The site on this TnsA endonuclease N-terminal domain-containing protein, from unclassified Actinomycetota, posed a problem of mixed chemistry. Its helices presented leucine, isoleucine and phenylalanine right beside acids and lysines, so a binder had to cover a greasy surface while accommodating the neighbouring charges.

The target sequence: MKVKDKISQYRYKDINFAHDSEREFAKILDFYDIKWQYEPKTFPVEWSREGNLIVSFTPDFYLPDYGLFIELTTLNQKLVTKKNKKLKLLKELHPEINIKLFYKKDFQSLLFSKQINR

The starting nanobody: QVQLVETGGGLVQAGGSLRLSCAASGNTISDYPVGWYRQAPGKQRELVAAIFSEDLPLYADSVQGRFTISRDNAKNAVYLQMNSLTPEDTAVYFCNALVPDPRNPTVLLRYWGQGTQVTVSS

The predicted pose of the binder on its target:
């Protein structure tokens, strides 16, 4: 049942994250005092011939201090391919939007690169 | 209210091991980010390890493969197992934790421990 997924075990700061990797990323952002919003905007990206919306895209995070949307991936190859298609559609429709696809391996670089420059 | 206490530092010969503990009192650190930092004399404090979940410990390149961060939520504590120590690991080690503000639990407050000295002799 789809309602059961809204009461997931990935709760943090009164937000029910869809996946544990999203909750983990929110914790990393908090650790660095980076402001974030979880799924604050959904972008329509594909319509039927009749004009009905058939595909939309909700990036996982928005970082207001950077003007940056983040989409996390679980490194599943099929899900990465599907996300890349949605990301491409979004960039074609809204070239002004700053968005990046993040993998779990990128968490290491994010966390420790600031320490080197300081 | 909240206090973080590091223990387990000391003097050890190169190649040896130490296990640091960071125990929290006054509020829970379970499920919140915790990091271990170190500061050598005359150097800036640097992050060496952090834990965000059991499946997401992250390490500085200089300690990767030698140090292991872990968490025991039942004891409200975080640990740093340090193996294959070298004199370059000599520093005061601090834990740093985010803890919910009891007045507004959506706000996290940052706490530091007093530090524990680790000295690695050649």
């Amino acid at each position: 049942m789809k309602v059961k997924d809204k009461i997931s075990q990935y709760r943090y700061k009164d937000i029910n994250f869809a996946h544990d990797s999203e909750r983990e990323f929110a914790k990393i952002l908090d650790f660095y005092d980076i402001k974030w919003q979880y799924e604050p905007k959904t972008f329509p990206v594909e319509w039927s011939r009749e004009g009905n919306l058939i595909v939309s895209f909700t990036p996982d995070f928005y970082l207001p201090d950077y003007g940056l949307f983040i989409e996390l991936t679980t490194l599943n190859q099929k899900l990465v391919t599907k996300k890349n298609k949605k990301l491409k559609l979004l960039k074609e429709l809204h070239p002004e939007i700053n968005i990046k696809l993040f993998y779990k391996k990128d968490f290491q670089s994010l966390l420790f690169s600031k320490q080197i420059n300081r | 209210q909240v206090q973080l206490v590091e223990t387990g530092g000391g003097l050890v010969q190169a190649g040896g091991s130490l296990r640091l503990s960071c125990a929290a009192s006054g509020n829970t650190i379970s499920d919140y980010p915790v990091g271990w930092y170190r500061q050598a004399p005359g150097k800036q404090r640097e992050l060496v390890a952090a834990i965000f979940s059991e499946d997401l410990p992250l390490y500085a390149d200089s300690v990767q493969g030698r140090f292991t961060i872990s968490r025991d939520n039942a004891k409200n504590a975080v640990y740093l197992q340090m193996n294959s120590l070298t004199p370059e690991d000599t520093a005061v080690y601090f834990c740093n934790a985010l803890v919910p503000d009891p007045r507004n639990p959506t706000v996290l407050l940052r706490y530091w421990g007093q530090g524990t000295q680790v000295t690695v002799s050649s």

Residues are numbered sequentially along each chain, not by an antibody scheme. Every structure and outcome here was predicted by computation, and none was measured.

The nanobody began with its CDR2 loop against the target's helices, part of its framework over the hydrophobic patch, and CDR1 and CDR3 reaching nearby loops. Each design was compared with the baseline, the best design up to that point. All swaps were in the binder.

## Positions 31 and 55

Asp31Gly in CDR1, with Asp55Gln in CDR2, ranked about level with the baseline and was not kept. Position 31 hydrogen-bonded to target Lys27 through its backbone, which glycine could do equally well. Gln55, like the aspartate, only grazed the target.

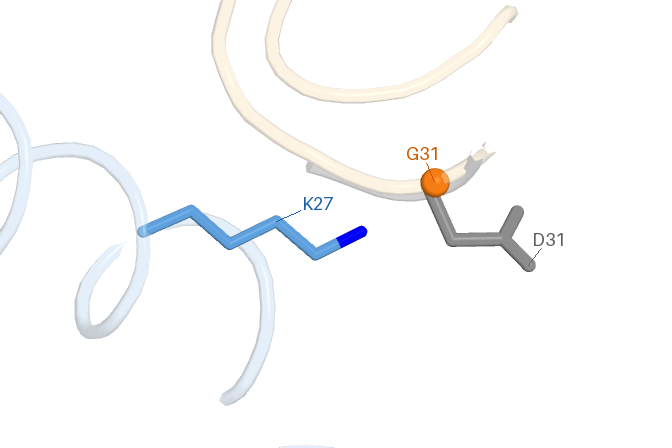
Asp31Gly near target Lys27, with the old side chain gray, the new one orange and target residues blue. Here and below, any dashes link polar atoms that lie close in one sampled model; the description keeps to bonds found in a majority of the models.

## Positions 52 and 59

Phe52Leu and Tyr59Phe, both in CDR2, ranked far worse. Phe52 had lain against target Lys27, Ile28, Phe31 and Leu111, and leucine no longer reached Leu111. Position 59 lost its backbone hydrogen bond to target Gln108. The binder also shifted, and its neighbouring leucines lost contacts with target Phe107 and Leu111.

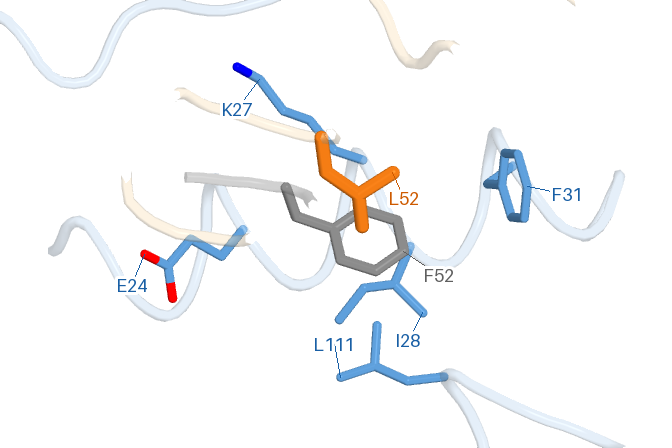
Phe52Leu with target Glu24, Lys27, Ile28, Phe31 and Leu111.

## Positions 53 and 56

Pairing Ser53Arg with Leu56Phe in CDR2 gave a far worse ranking. Ser53 had hydrogen-bonded to target Glu24, while Leu56 nestled against target Glu24, Ile28 and Phe107. The variant could not be placed reliably. Both new side chains were larger, so crowding was plausible, though neither swap could be singled out.

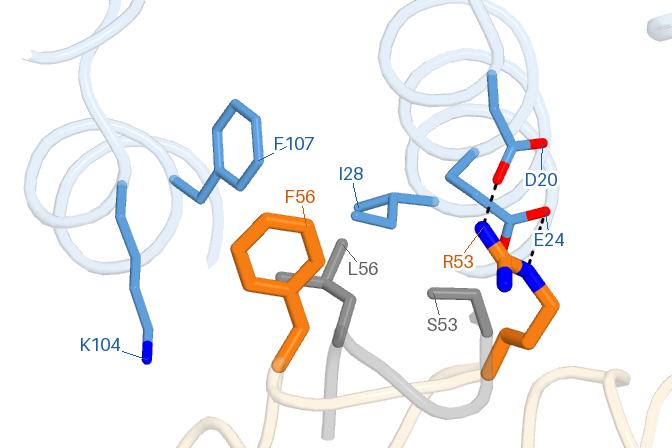
Leu56Phe and Ser53Arg with target Asp20, Glu24, Ile28, Lys104 and Phe107.

## Positions 50 and 56

Ala50Trp with Leu56Asp, again in CDR2, also ranked far worse, and its binding mode was uncertain. Tryptophan may have been too big for the spot where alanine met target Phe31. Aspartate would have brought a negative charge to a greasy contact beside target Glu24. Either could have been enough.

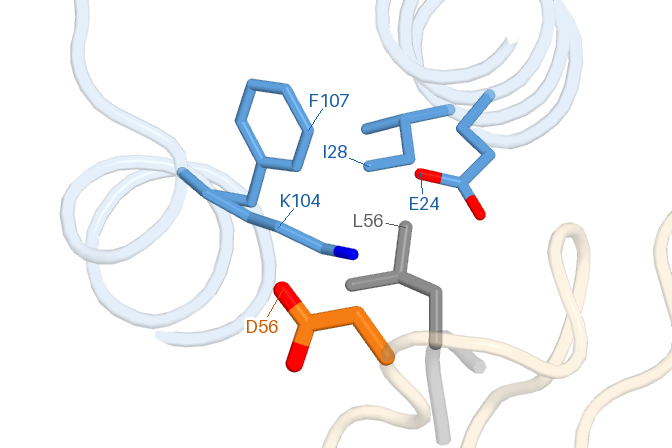
Leu56Asp, laid onto the earlier design's pose, with target Glu24, Ile28, Lys104 and Phe107.

## Positions 52 and 59 again

Phe52Met with Tyr59Phe ranked far below the baseline. Methionine, like leucine, missed target Leu111, and the bond from position 59 to target Gln108 vanished again. New contacts with target Phe112 and Lys13 did not make up for losses around Phe107 and Leu111. The Phe52 ring may have been needed to span the patch, but both designs also carried Tyr59Phe, so the cause stayed open.

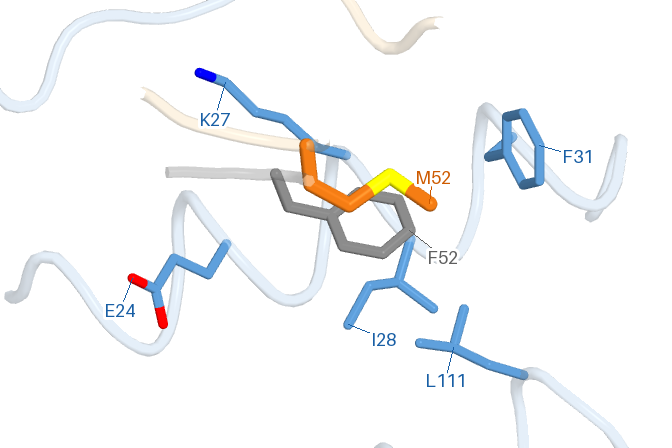
Phe52Met with target Glu24, Lys27, Ile28, Phe31 and Leu111.

## Position 32

On its own, Tyr32Asn in CDR1 ranked far worse. The binder's tyrosine had rested against target Tyr12, and with asparagine the prediction found no dependable arrangement. A small amide probably could not replace that broad aromatic surface.

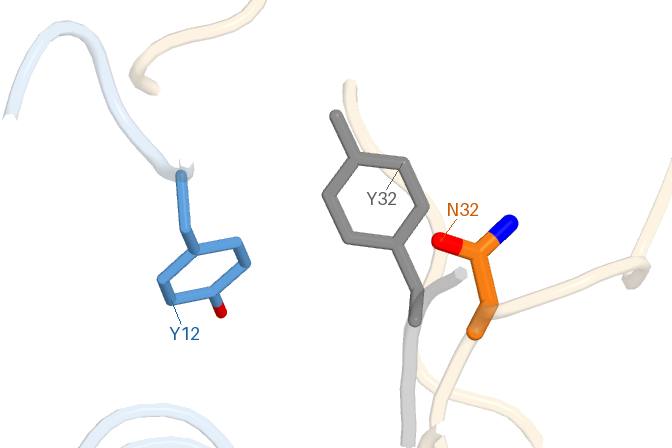
Tyr32Asn beside target Tyr12.

## Position 110

Arg110Lys in CDR3 ranked worse. Arginine had made both a hydrogen bond to the backbone of target Phe31 and a salt bridge with target Asp33. Lysine kept only the hydrogen bond, despite its positive charge. Arginine's longer reach and forked tip likely let it serve both partners at once.

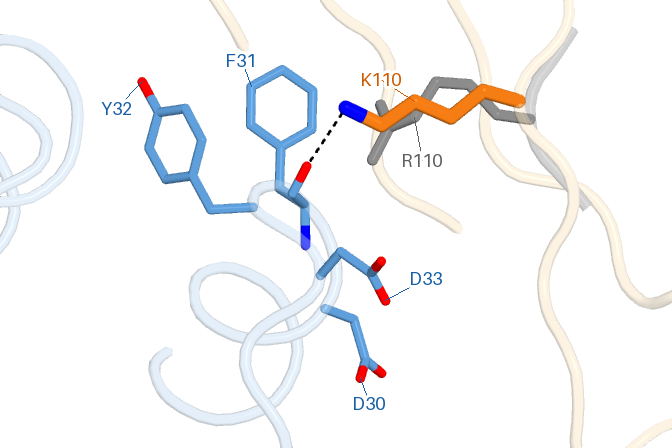
Arg110Lys with target Asp30, Phe31, Tyr32 and Asp33.

## Position 96

With Asn96Val, at the base of CDR3, the ranking was far worse. Asparagine had only brushed target Phe31, yet the valine variant had no trustworthy placement. So faint a contact did not explain the loss.

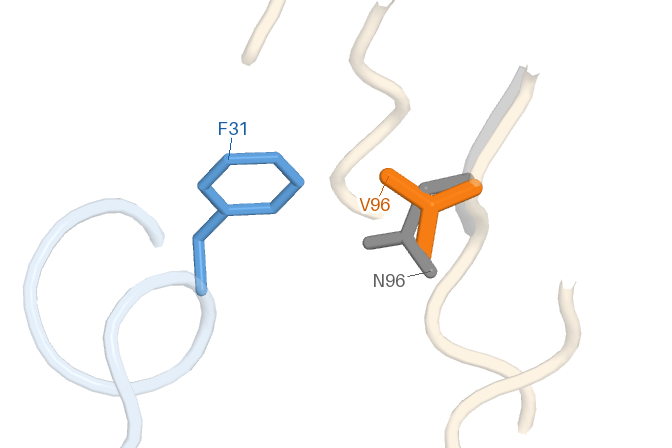
Asn96Val near target Phe31.

## Position 58

Leu58Thr in CDR2 ranked far worse. Leucine had covered target Phe107, Gln108 and Leu111, whereas the threonine design could not be docked with confidence. A shorter, partly polar side chain probably left that hydrophobic surface poorly covered.

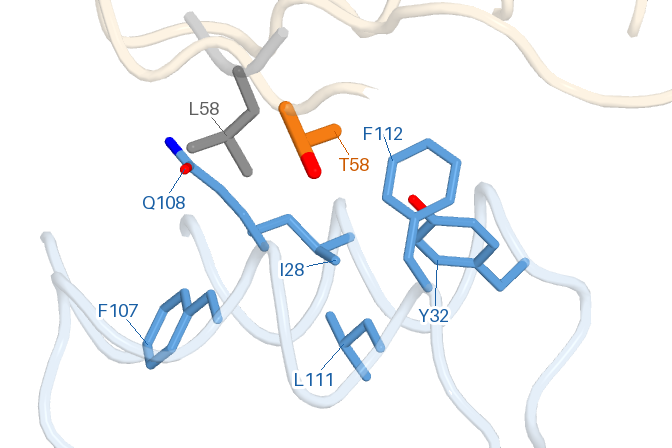
Leu58Thr with target Ile28, Tyr32, Phe107, Gln108, Leu111 and Phe112.

## Positions 55 and 104

Asp55Ser in CDR2, with Asn104Arg in CDR3, ranked better and became the baseline. Asp55 had hovered near target Glu24, acid facing acid, and serine now hydrogen-bonded to that residue. Binder position 104 made no lasting contact before or after, although binder Leu108 gained one with target Lys13.

The earlier design with neutral Gln55 had gained nothing, which suggested that the hydrogen bond mattered more than simply removing a charge. Still, the two swaps came together, and neither could take sole credit.

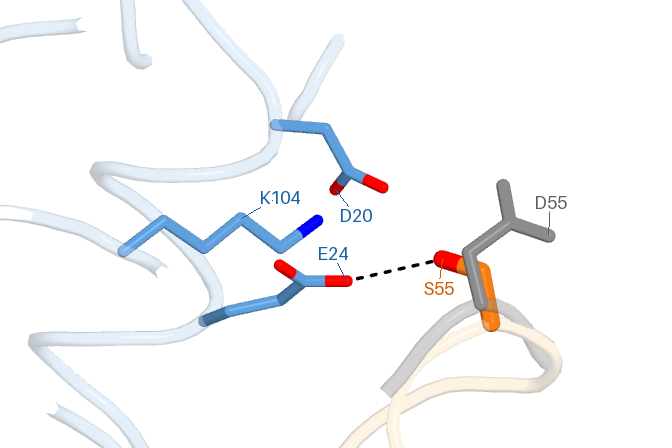
Asp55Ser with target Asp20, Glu24 and Lys104.

## Position 57

Pro57Ser in CDR2 ranked better still and was carried forward with the previous pair. Neither residue held on to the target, so contacts did not account for the gain. Releasing proline's backbone constraint may have helped the flanking Leu56 and Leu58 settle.

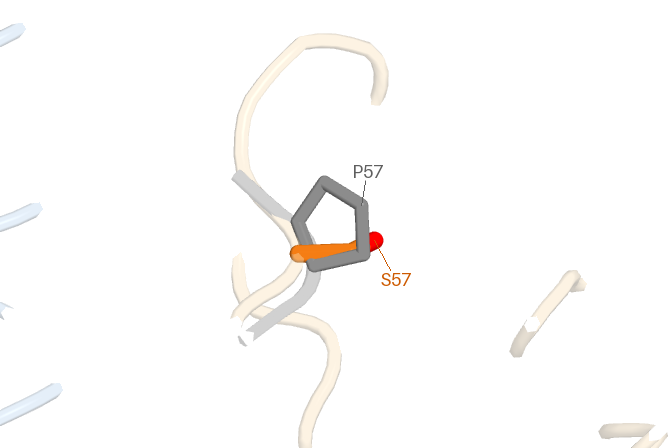
Pro57Ser, with no target residue close enough to draw.

## Position 96 again

Applied to the new baseline, Asn96Val ranked far worse. Valine did press against target Phe31, as did binder Leu98, but the nanobody moved and its Arg110 lost the salt bridge to target Asp33. Added hydrophobic contact did not guarantee a better design.

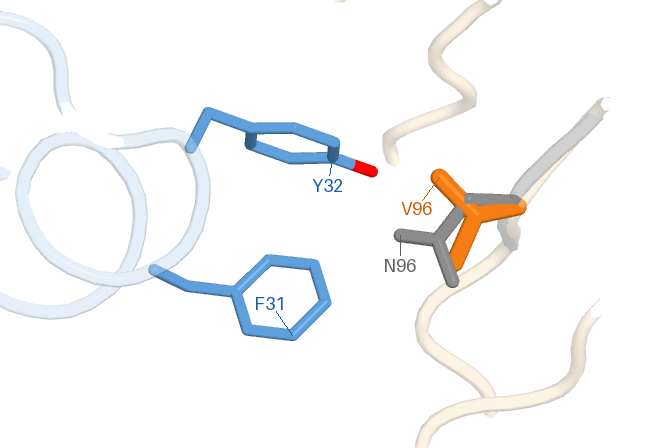
Asn96Val with target Phe31 and Tyr32, the old binder laid onto the new pose.

## Position 110 again

Arg110His ranked worse than the baseline. Histidine kept the hydrogen bond to target Phe31 and also leaned on that residue, but, being short and mostly uncharged, made no salt bridge with target Asp33. Binder Thr106 also lost a backbone hydrogen bond to target Lys13.

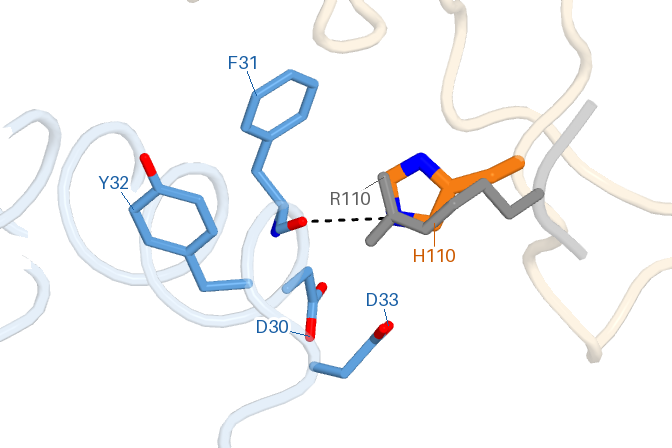
Arg110His with target Asp30, Phe31, Tyr32 and Asp33.

## Position 54

Glu54Ala in CDR2 left the ranking essentially unchanged and was not retained. Neither side chain engaged the target, so removing this acid apparently mattered little.

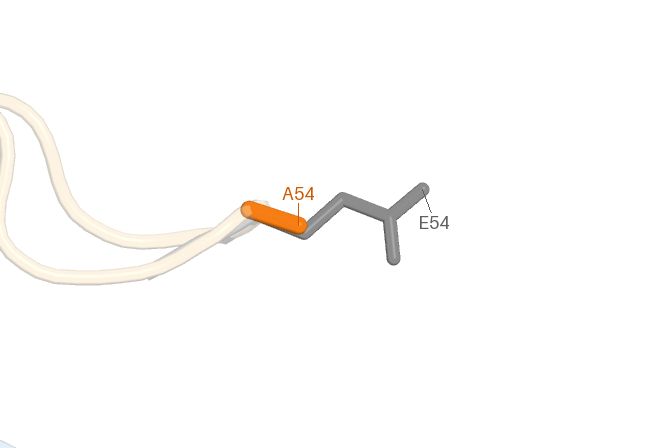
Glu54Ala, with no target residue near enough to show.

## Positions 54 and 96

Combining Glu54Ala with Asn96Val ranked far worse. The binder adopted another orientation, with Val96 skimming target Tyr32 instead of Phe31, and Ala54 still out of contact. Since Glu54Ala alone had been harmless, valine was the likely cause.

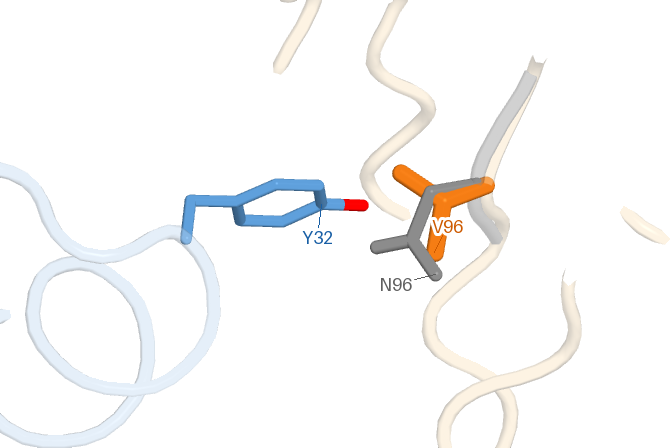
Asn96Val near target Tyr32, the old binder laid onto the new pose.

## Positions 96 and 110

Asn96Val together with Arg110Lys ranked far worse too. The binder again sat differently, Val96 just reached target Tyr32, and Lys110 lacked the bridge to target Asp33. Every valine design had moved or lost a dependable placement, suggesting that Asn96 helped shape CDR3 for this site.

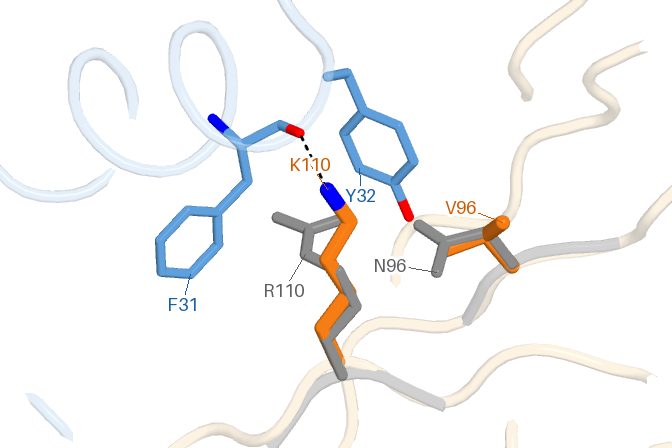
Arg110Lys and Asn96Val with target Phe31 and Tyr32, the old binder laid onto the new pose.

## Positions 53 and 110

The design carrying Ser53Arg and Arg110Tyr ranked far worse, with no reliable model of the complex. It replaced the partners of two target acids, Glu24 and Asp33. Tyrosine could not form a salt bridge, and arginine may have been too bulky at 53, but their shares could not be separated.

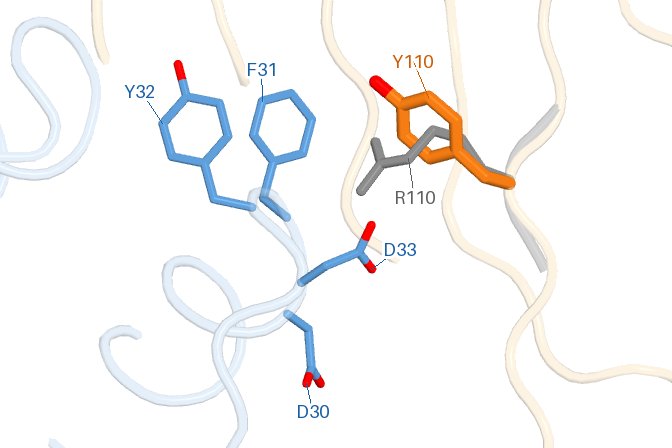
Arg110Tyr, laid onto the earlier design's pose, with target Asp30, Phe31, Tyr32 and Asp33.

## Position 53

Ser53Asp alone ranked worse. It traded the hydrogen bond to target Glu24 for a negative charge close to target Asp20 and Glu24. Repulsion probably disturbed the loop, since binder Phe52 and Leu58 lost contact with target Leu111 and Phe107, respectively.

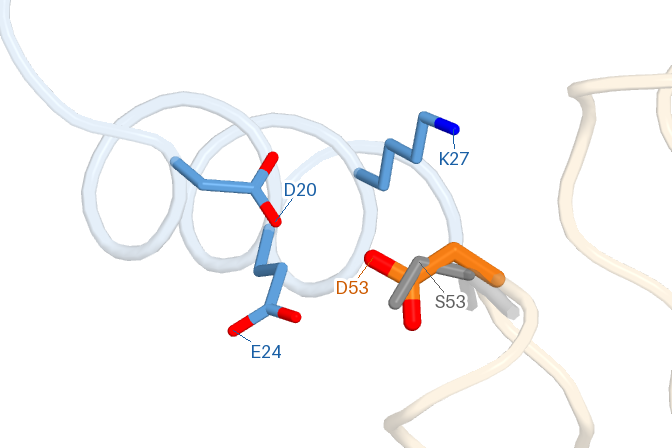
Ser53Asp with target Asp20, Glu24 and Lys27.

## Positions 28 and 110

Thr28Ser in CDR1, with Arg110Lys, ranked worse. Binder position 28 stayed clear of the target, while lysine again gave up the salt bridge to target Asp33. The result resembled Arg110Lys alone, pointing to that swap.

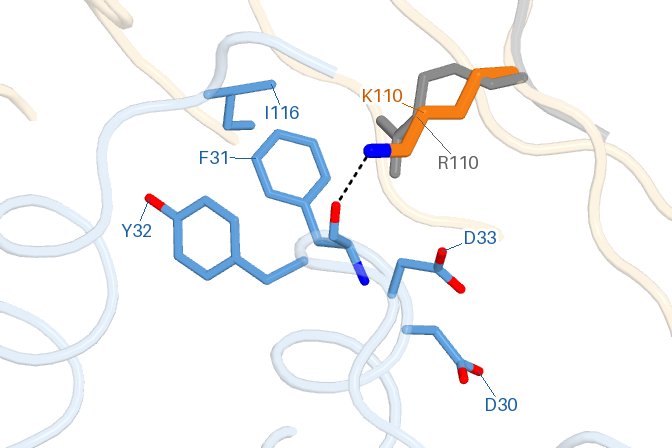
Arg110Lys with target Asp30, Phe31, Tyr32, Asp33 and Ile116.

## The overall picture

The best design carried Asp55Ser, Pro57Ser and Asn104Arg. It ranked better than the starting nanobody, and its interface was predicted with moderate confidence.

Its sequence: QVQLVETGGGLVQAGGSLRLSCAASGNTISDYPVGWYRQAPGKQRELVAAIFSESLSLYADSVQGRFTISRDNAKNAVYLQMNSLTPEDTAVYFCNALVPDPRRPTVLLRYWGQGTQVTVSS

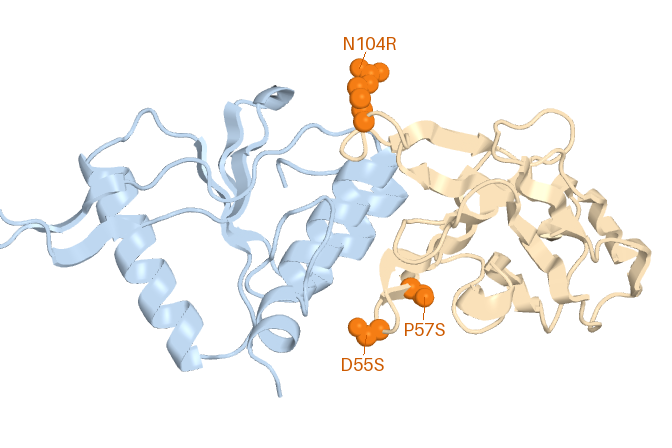
The final complex, with the target pale blue, the binder pale orange and side chains that differ from the start as orange spheres.

The predictions favored hydrophobic cover for target Ile28, Phe31, Phe107, Leu111 and Phe112, supplied by binder Phe52, Leu56 and Leu58 with framework Tyr37, Leu47 and Ala60. The evidence was most direct for Leu58, since Ala50, Phe52, Leu56 and Tyr59 were changed only in pairs.

Around that patch, they favored small hydroxyl side chains at binder positions 53 and 55 for target Glu24, an aromatic ring at binder 32 for target Tyr12, and arginine at binder 110 to join target Asp33 and the Phe31 backbone. They also preferred Asn96 and Ser57 in the binder, for reasons the contacts left unclear.

What they disfavored was an acid at binder position 53, a shorter polar side chain at 32 or 58, valine at 96, and any tested replacement for Arg110. Added bulk at 50, 53 or 56 also warranted caution, though it was only ever tried alongside another swap.